Editing a nanobody against an alphaproteobacterial cupin

The target, a cupin from Alphaproteobacteria: MSTKLDKKTSDLAAERKIASHKILLENDEMIVTHWVFKPGEQTGWHLHEMDYMPIQLSEGKLMFEFPDGSTNEIDYVPRTASIIKAPLEHNAINTSNMDVIALEIEFKK

The starting nanobody, numbered sequentially rather than by an antibody scheme: QVQLVESGGGLVQAGGSLRLSCAASRRIFDTYDMAWFRQAPGKEREFVAKIRKINGATTYGDSVKGRFTISRDKGKNTVYLQMDSLKPEDTAVYYCAAGRKYSRDNREEYYDYWGQGTQVTVSS

In silico complex, binder last:
Amino acid sequence: MSTKLDKKTSDLAAERKIASHKILLENDEMIVTHWVFKPGEQTGWHLHEMDYMPIQLSEGKLMFEFPDGSTNEIDYVPRTASIIKAPLEHNAINTSNMDVIALEIEFKK
Amino acid sequence: QVQLVESGGGLVQAGGSLRLSCAASRRIFDTYDMAWFRQAPGKEREFVAKIRKINGATTYGDSVKGRFTISRDKGKNTVYLQMDSLKPEDTAVYYCAAGRKYSRDNREEYYDYWGQGTQVTVSS
């Protein structure tokens, strides 16, 4: 059951394009990355090993997938910030029909 | 501002061995997972091996599993690729890469820093 579900989820992720991203700043304390998701684009499955702050810069939606098969959809509201604690493994997909734009601040300590 | 430098490429007979080195800046080595990719003429860049920064866990592409070994030396900020039982199909430019955003697949888009590459040629 779980293996088949993981395989189908993996097959869908393999078909999606990866969202554009660029490191804007990196020093001993943090990494700041700018993300642009076109409709249907994803981060890909990844593990956050650092606590981080996503800052929403656009409207739109991201759907988050988690290893247990659960999902969570977030409506983007510009200038919304939050703190997320590591570790966290997920995939994020732009499920809206517009570009989704975010900053991601990762804290090295 | 060269951050990753590969070395150790060359010409080797099929069945032989070769070890590649990737010297990284301290910042890159301390912050990122390190990986090797390769690109044969006319082909897309292919994942070869990855070593996790935090725990040293390794992942390999199916075509090299059992023949190649990735390792690291923290004191020298260097990552190695030991290539054994080499085949003509292993002929490629080998690239060192560093990235943070992958756990399930090893797409090149996850890697933020790249070396300039070192040529490996395996003759039959």

All structures and effects described here were predicted by a structural model and remain unverified by experiment.

1. Y110D changed a tyrosine in the nanobody's CDR3 that rested against target I18 and G44. Predicted affinity decreased relative to the starting design, which remained the template, meaning the best design so far. The variant could not be placed reliably on the target. A short, charged aspartate was probably a poor substitute for a broad ring on this nonpolar surface.

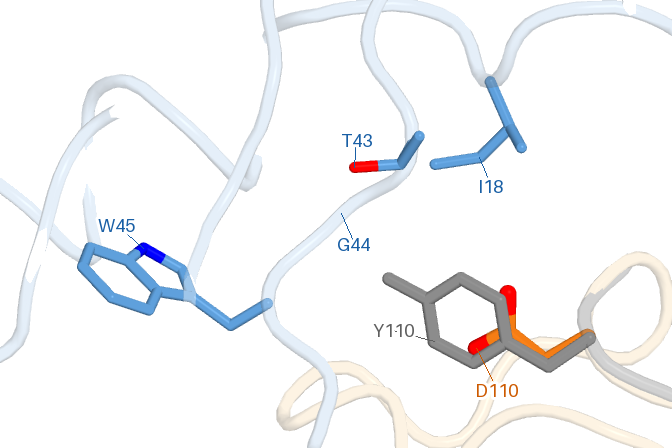
Y110D is overlaid on the template's pose, with the old side chain in gray, the new one in orange, and target I18, T43, G44 and W45 in blue. Here and below, any dashes link polar atoms that lie close in one sampled model; the text counts only contacts that most of the models share.

2. T31H replaced a CDR1 threonine that only grazed target E26, I31 and K108. The edit was predicted to be harmless but no help, and was not kept. The histidine lay against K108, and binder Y102 gained packing and a backbone hydrogen bond with target L47. Added contacts alone evidently did not make a better design.

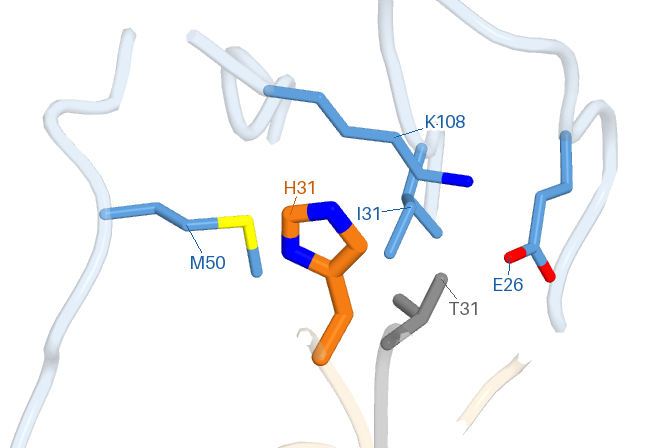
T31H is shown with target E26, I31, M50 and K108.

3. K53R exchanged a CDR2 lysine that scarcely reached target E49. The edit was computed to be favorable, and the variant became the template. R53 formed a salt bridge with E49, while binder K101 gained contact with target L47 and lost its salt bridge to target E104. Arginine's longer reach and broad guanidinium group likely engaged the carboxylate better than lysine had.

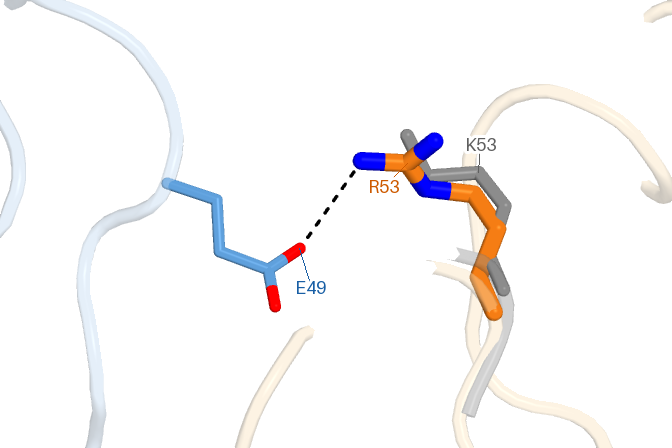
K53R is shown beside target E49.

4. R100P removed a CDR3 arginine that hydrogen-bonded to target T33 and formed a salt bridge with target E106. Predicted affinity decreased sharply, and the template was retained. No dependable binding arrangement emerged. Proline offers neither charge nor a hydrogen-bond donor, and its ring may also have distorted the loop.

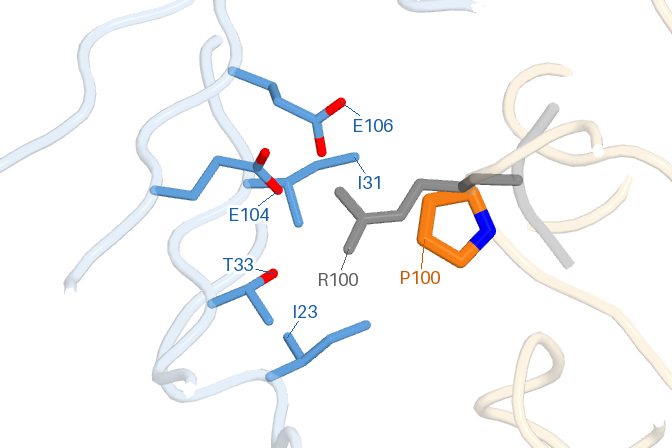
R100P is shown among target I23, I31, T33, E104 and E106.

5. Y32F took the hydroxyl off a CDR1 tyrosine that touched and hydrogen-bonded to target E26. The edit was predicted to strengthen binding and joined K53R in the template. F32 packed against target I23 and I31 as well as E26. Nearby, binder R26 and R27 formed salt bridges with target D28 and E26, respectively, and binder T31 met target I31. The less polar ring probably settled better against the isoleucines, leaving E26 available to an arginine.

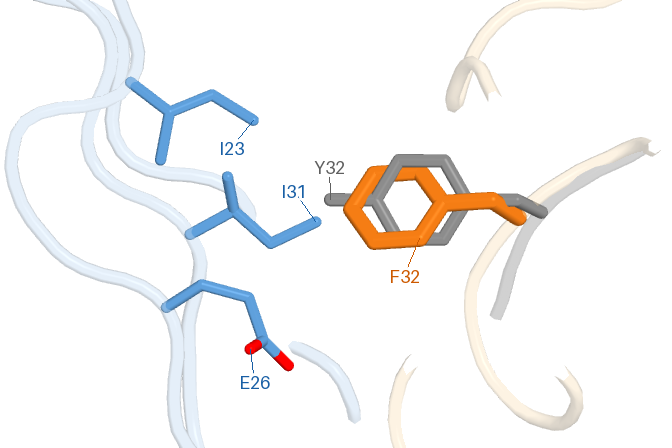
Y32F is shown with target I23, E26 and I31.

6. Y110R put a positive charge in place of the CDR3 tyrosine lying on target I18 and G44. It was computed to be strongly unfavorable and was dropped. The variant's placement was too uncertain to assign contacts. Since both charges had fared badly here, the likely common cause was loss of the aromatic ring.

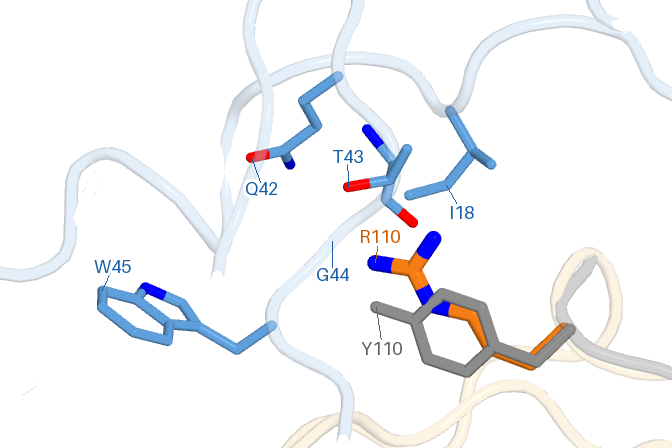
Y110R is overlaid on the template's pose near target I18, Q42, T43, G44 and W45.

7. E109Y replaced a CDR3 glutamate that touched target I18 and hydrogen-bonded through its backbone to target H21. The edit was predicted to weaken binding greatly, so the template stood. Y109 still touched I18, but the bond to H21 disappeared, and binder Y110 lost its own contact with I18. Binder R26 and T31 also lost contacts, although binder K101 reached target H48. The added ring may have crowded its neighbor off I18.

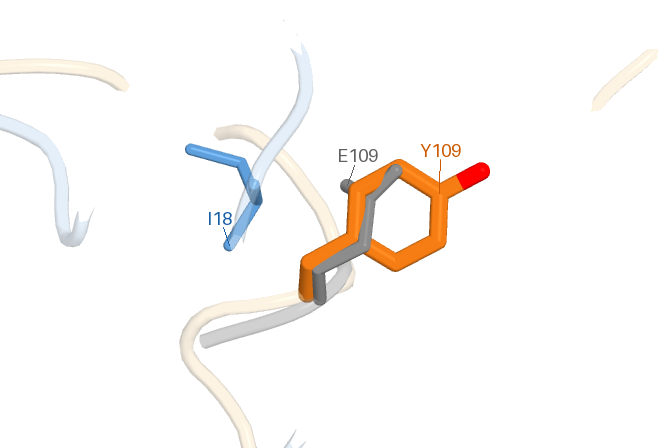
E109Y is shown next to target I18.

8. Y113R changed a CDR3 tyrosine that leaned on target I23. It was predicted to be very harmful and was discarded. The arginine made only glancing contact with I23, binder F32 came away from target I31, and binder R26 lost its salt bridge to target D28. This hydrophobic patch seemed better covered by a ring than by a flexible, charged chain.

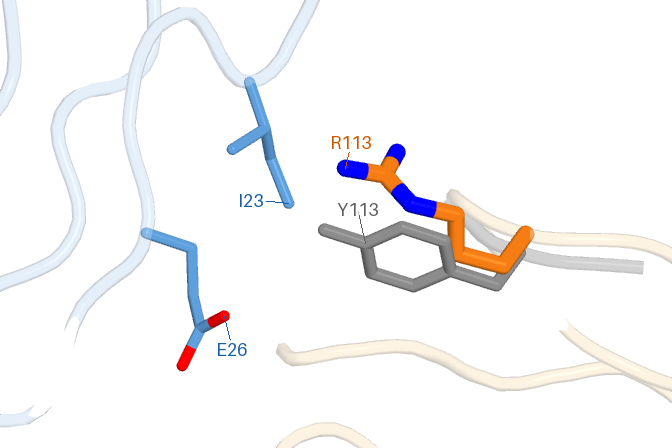
Y113R is shown with target I23 and E26.

9. R104L replaced a CDR3 arginine that lay against target W45 and paired with target E89. Predicted affinity decreased steeply, leaving the template unchanged. Leucine kept contact with W45 and reached target L5, but the salt bridge was gone, as were contacts made by binder R26 and F32. Extra nonpolar packing apparently could not repay the loss of the charge pair.

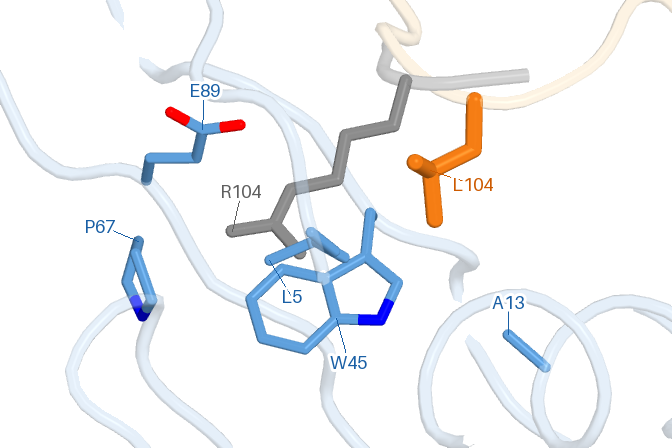
R104L is shown among target L5, A13, W45, P67 and E89.

10. K101S shortened a CDR3 lysine that, in the current template, rested on target H46. Predicted affinity increased, and the edit was carried forward with Y32F+K53R. S101 formed a backbone-to-backbone hydrogen bond with target L47, and binder R100 gained packing against target E106, though binder R52 lost its salt bridge to target E49. The smaller side chain may have let the loop's main chain approach the target more closely.

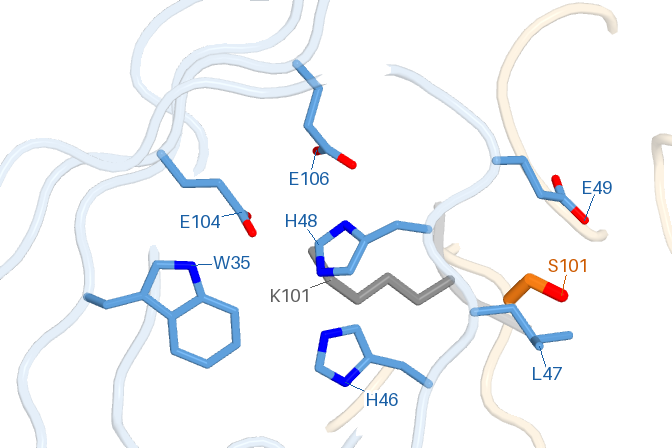
K101S is shown with nearby target residues, including W35, H46, L47 and E106.

11. R100H altered the CDR3 arginine, which now formed salt bridges with target E104 and E106 and a hydrogen bond with target T33. The edit was computed to be unfavorable and was not adopted. Histidine merely brushed these residues, and the backbone bond between binder S101 and target L47 was lost, although binder R52 regained target E49. Being shorter and mostly neutral, histidine probably could not satisfy the acidic site.

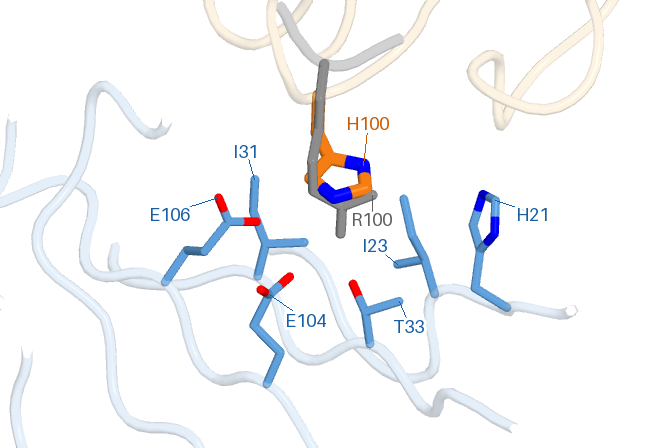
R100H is shown among target H21, I23, I31, T33, E104 and E106.

12. N55D introduced a negative charge at a CDR2 position with no persistent target contact. Predicted affinity was essentially unchanged, and the template kept its asparagine. The aspartate found no lasting partner either, presumably because it lay too far from the target to matter.

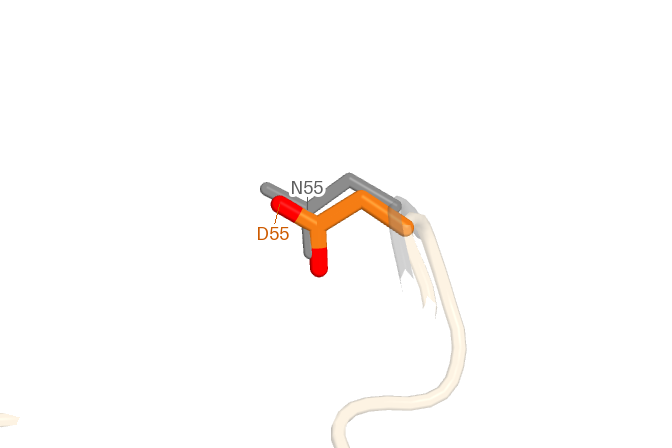
N55D is shown with no target residue close enough to draw.

13. D112I replaced a CDR3 aspartate that hydrogen-bonded to target H21 and touched target I23. It was predicted to weaken binding substantially and was set aside. Isoleucine packed against both residues without the hydrogen bond. Elsewhere, binder R27 lost contact with target D28, while binder R52 paired with target E49. A bulky, branched, nonpolar side chain may have fitted poorly here, though the contacts alone did not explain so large an effect.

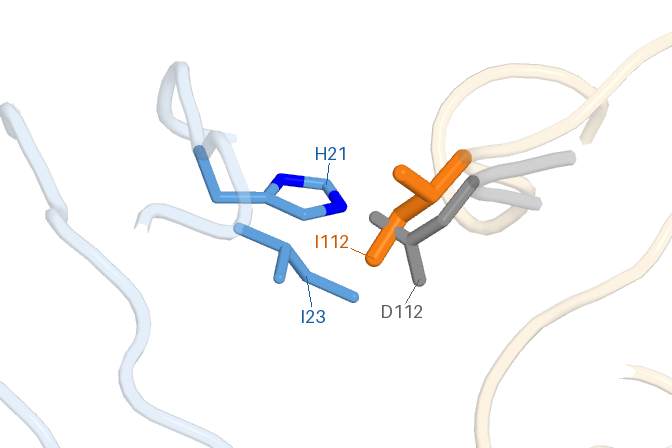
D112I is shown beside target H21 and I23.

14. R100F substituted an aromatic ring for the CDR3 arginine held by target T33, E104 and E106. The variant was computed to be highly unfavorable, and the template stayed. The nanobody shifted on the target, with F100 lying against target H46 and binder S101 losing its backbone bond to target L47. Bulk without charge or hydrogen-bond donors appeared ill suited to the glutamates.

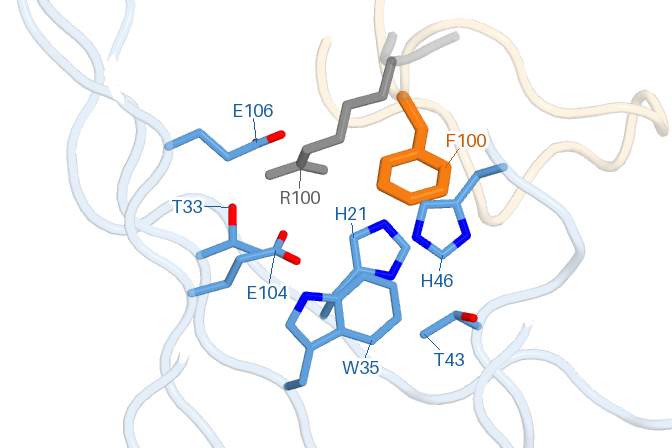
R100F is shown with surrounding target residues, including T33, H46, E104 and E106.

15. R100N placed a small, neutral amide where the same arginine bonded to target T33, E104 and E106. This edit was predicted to be severely harmful and was not retained. N100 hydrogen-bonded to E106, but the nanobody moved and binder R53 lost its salt bridge to target E49. Together with proline, histidine and phenylalanine, asparagine suggested that this site called for both length and positive charge.

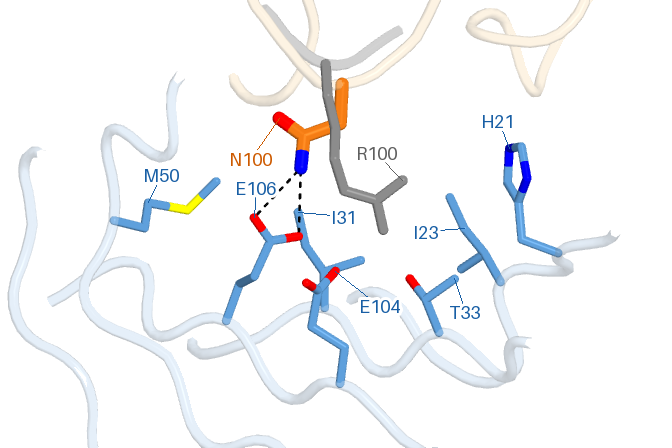
R100N is shown with neighboring target residues, including T33, M50, E104 and E106.

16. D112S trimmed the CDR3 aspartate that bonded to target H21 and rested on target I23. The edit was computed to be neutral, so the template was unchanged. Serine kept the contact with I23 but not the hydrogen bond. Neither that bond nor the charge therefore seemed essential, which pointed to shape or hydrophobicity as isoleucine's problem.

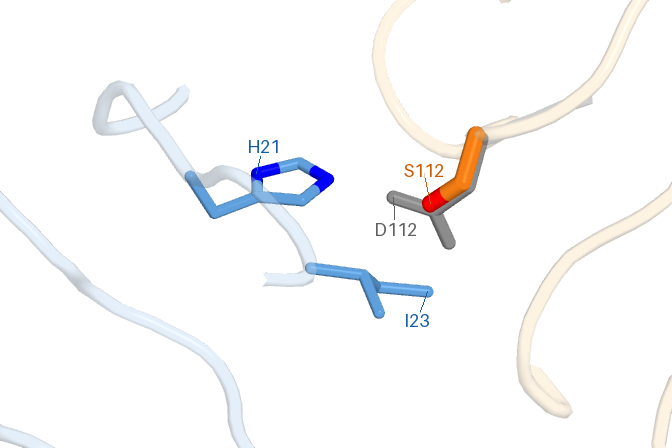
D112S is shown with target H21 and I23.

The best design overall was variant 10, carrying Y32F+K53R+K101S. It had a confidently modelled interface and was predicted to bind far better than the starting nanobody.

Its sequence: QVQLVESGGGLVQAGGSLRLSCAASRRIFDTFDMAWFRQAPGKEREFVAKIRRINGATTYGDSVKGRFTISRDKGKNTVYLQMDSLKPEDTAVYYCAAGRSYSRDNREEYYDYWGQGTQVTVSS

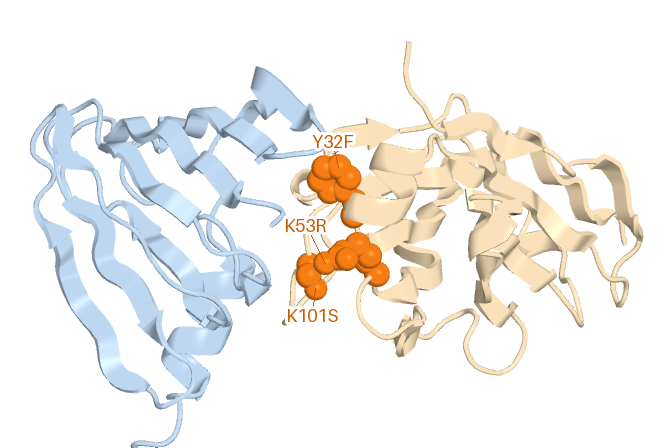
The whole final complex is shown with the target in pale blue, the binder in pale orange, and the side chains that differ from the start as orange spheres.

Against this target, the predictions favored an interface carried mainly by CDR3, with arginines facing acidic residues and aromatic rings covering isoleucines. The favored charge pairs joined binder R100 to target E104 and E106, binder R104 to target E89, and R53 in CDR2 to target E49. The favored rings were binder Y110 on target I18 and G44, binder Y113 on target I23, and F32 in CDR1 on target I23 and I31. Small polar side chains suited binder position 101, where the backbone bonded to target L47, and position 112, where aspartate and serine served about equally. Binder positions 31 and 55 tolerated the edits tried without benefit.

The predictions argued against replacing binder R100 or R104 with uncharged residues, trading the rings at 110 or 113 for charged ones, and placing a large ring at 109 or a branched hydrophobic residue at 112. The predicted gains came from modest edits that refined the fit while leaving those anchoring residues in place.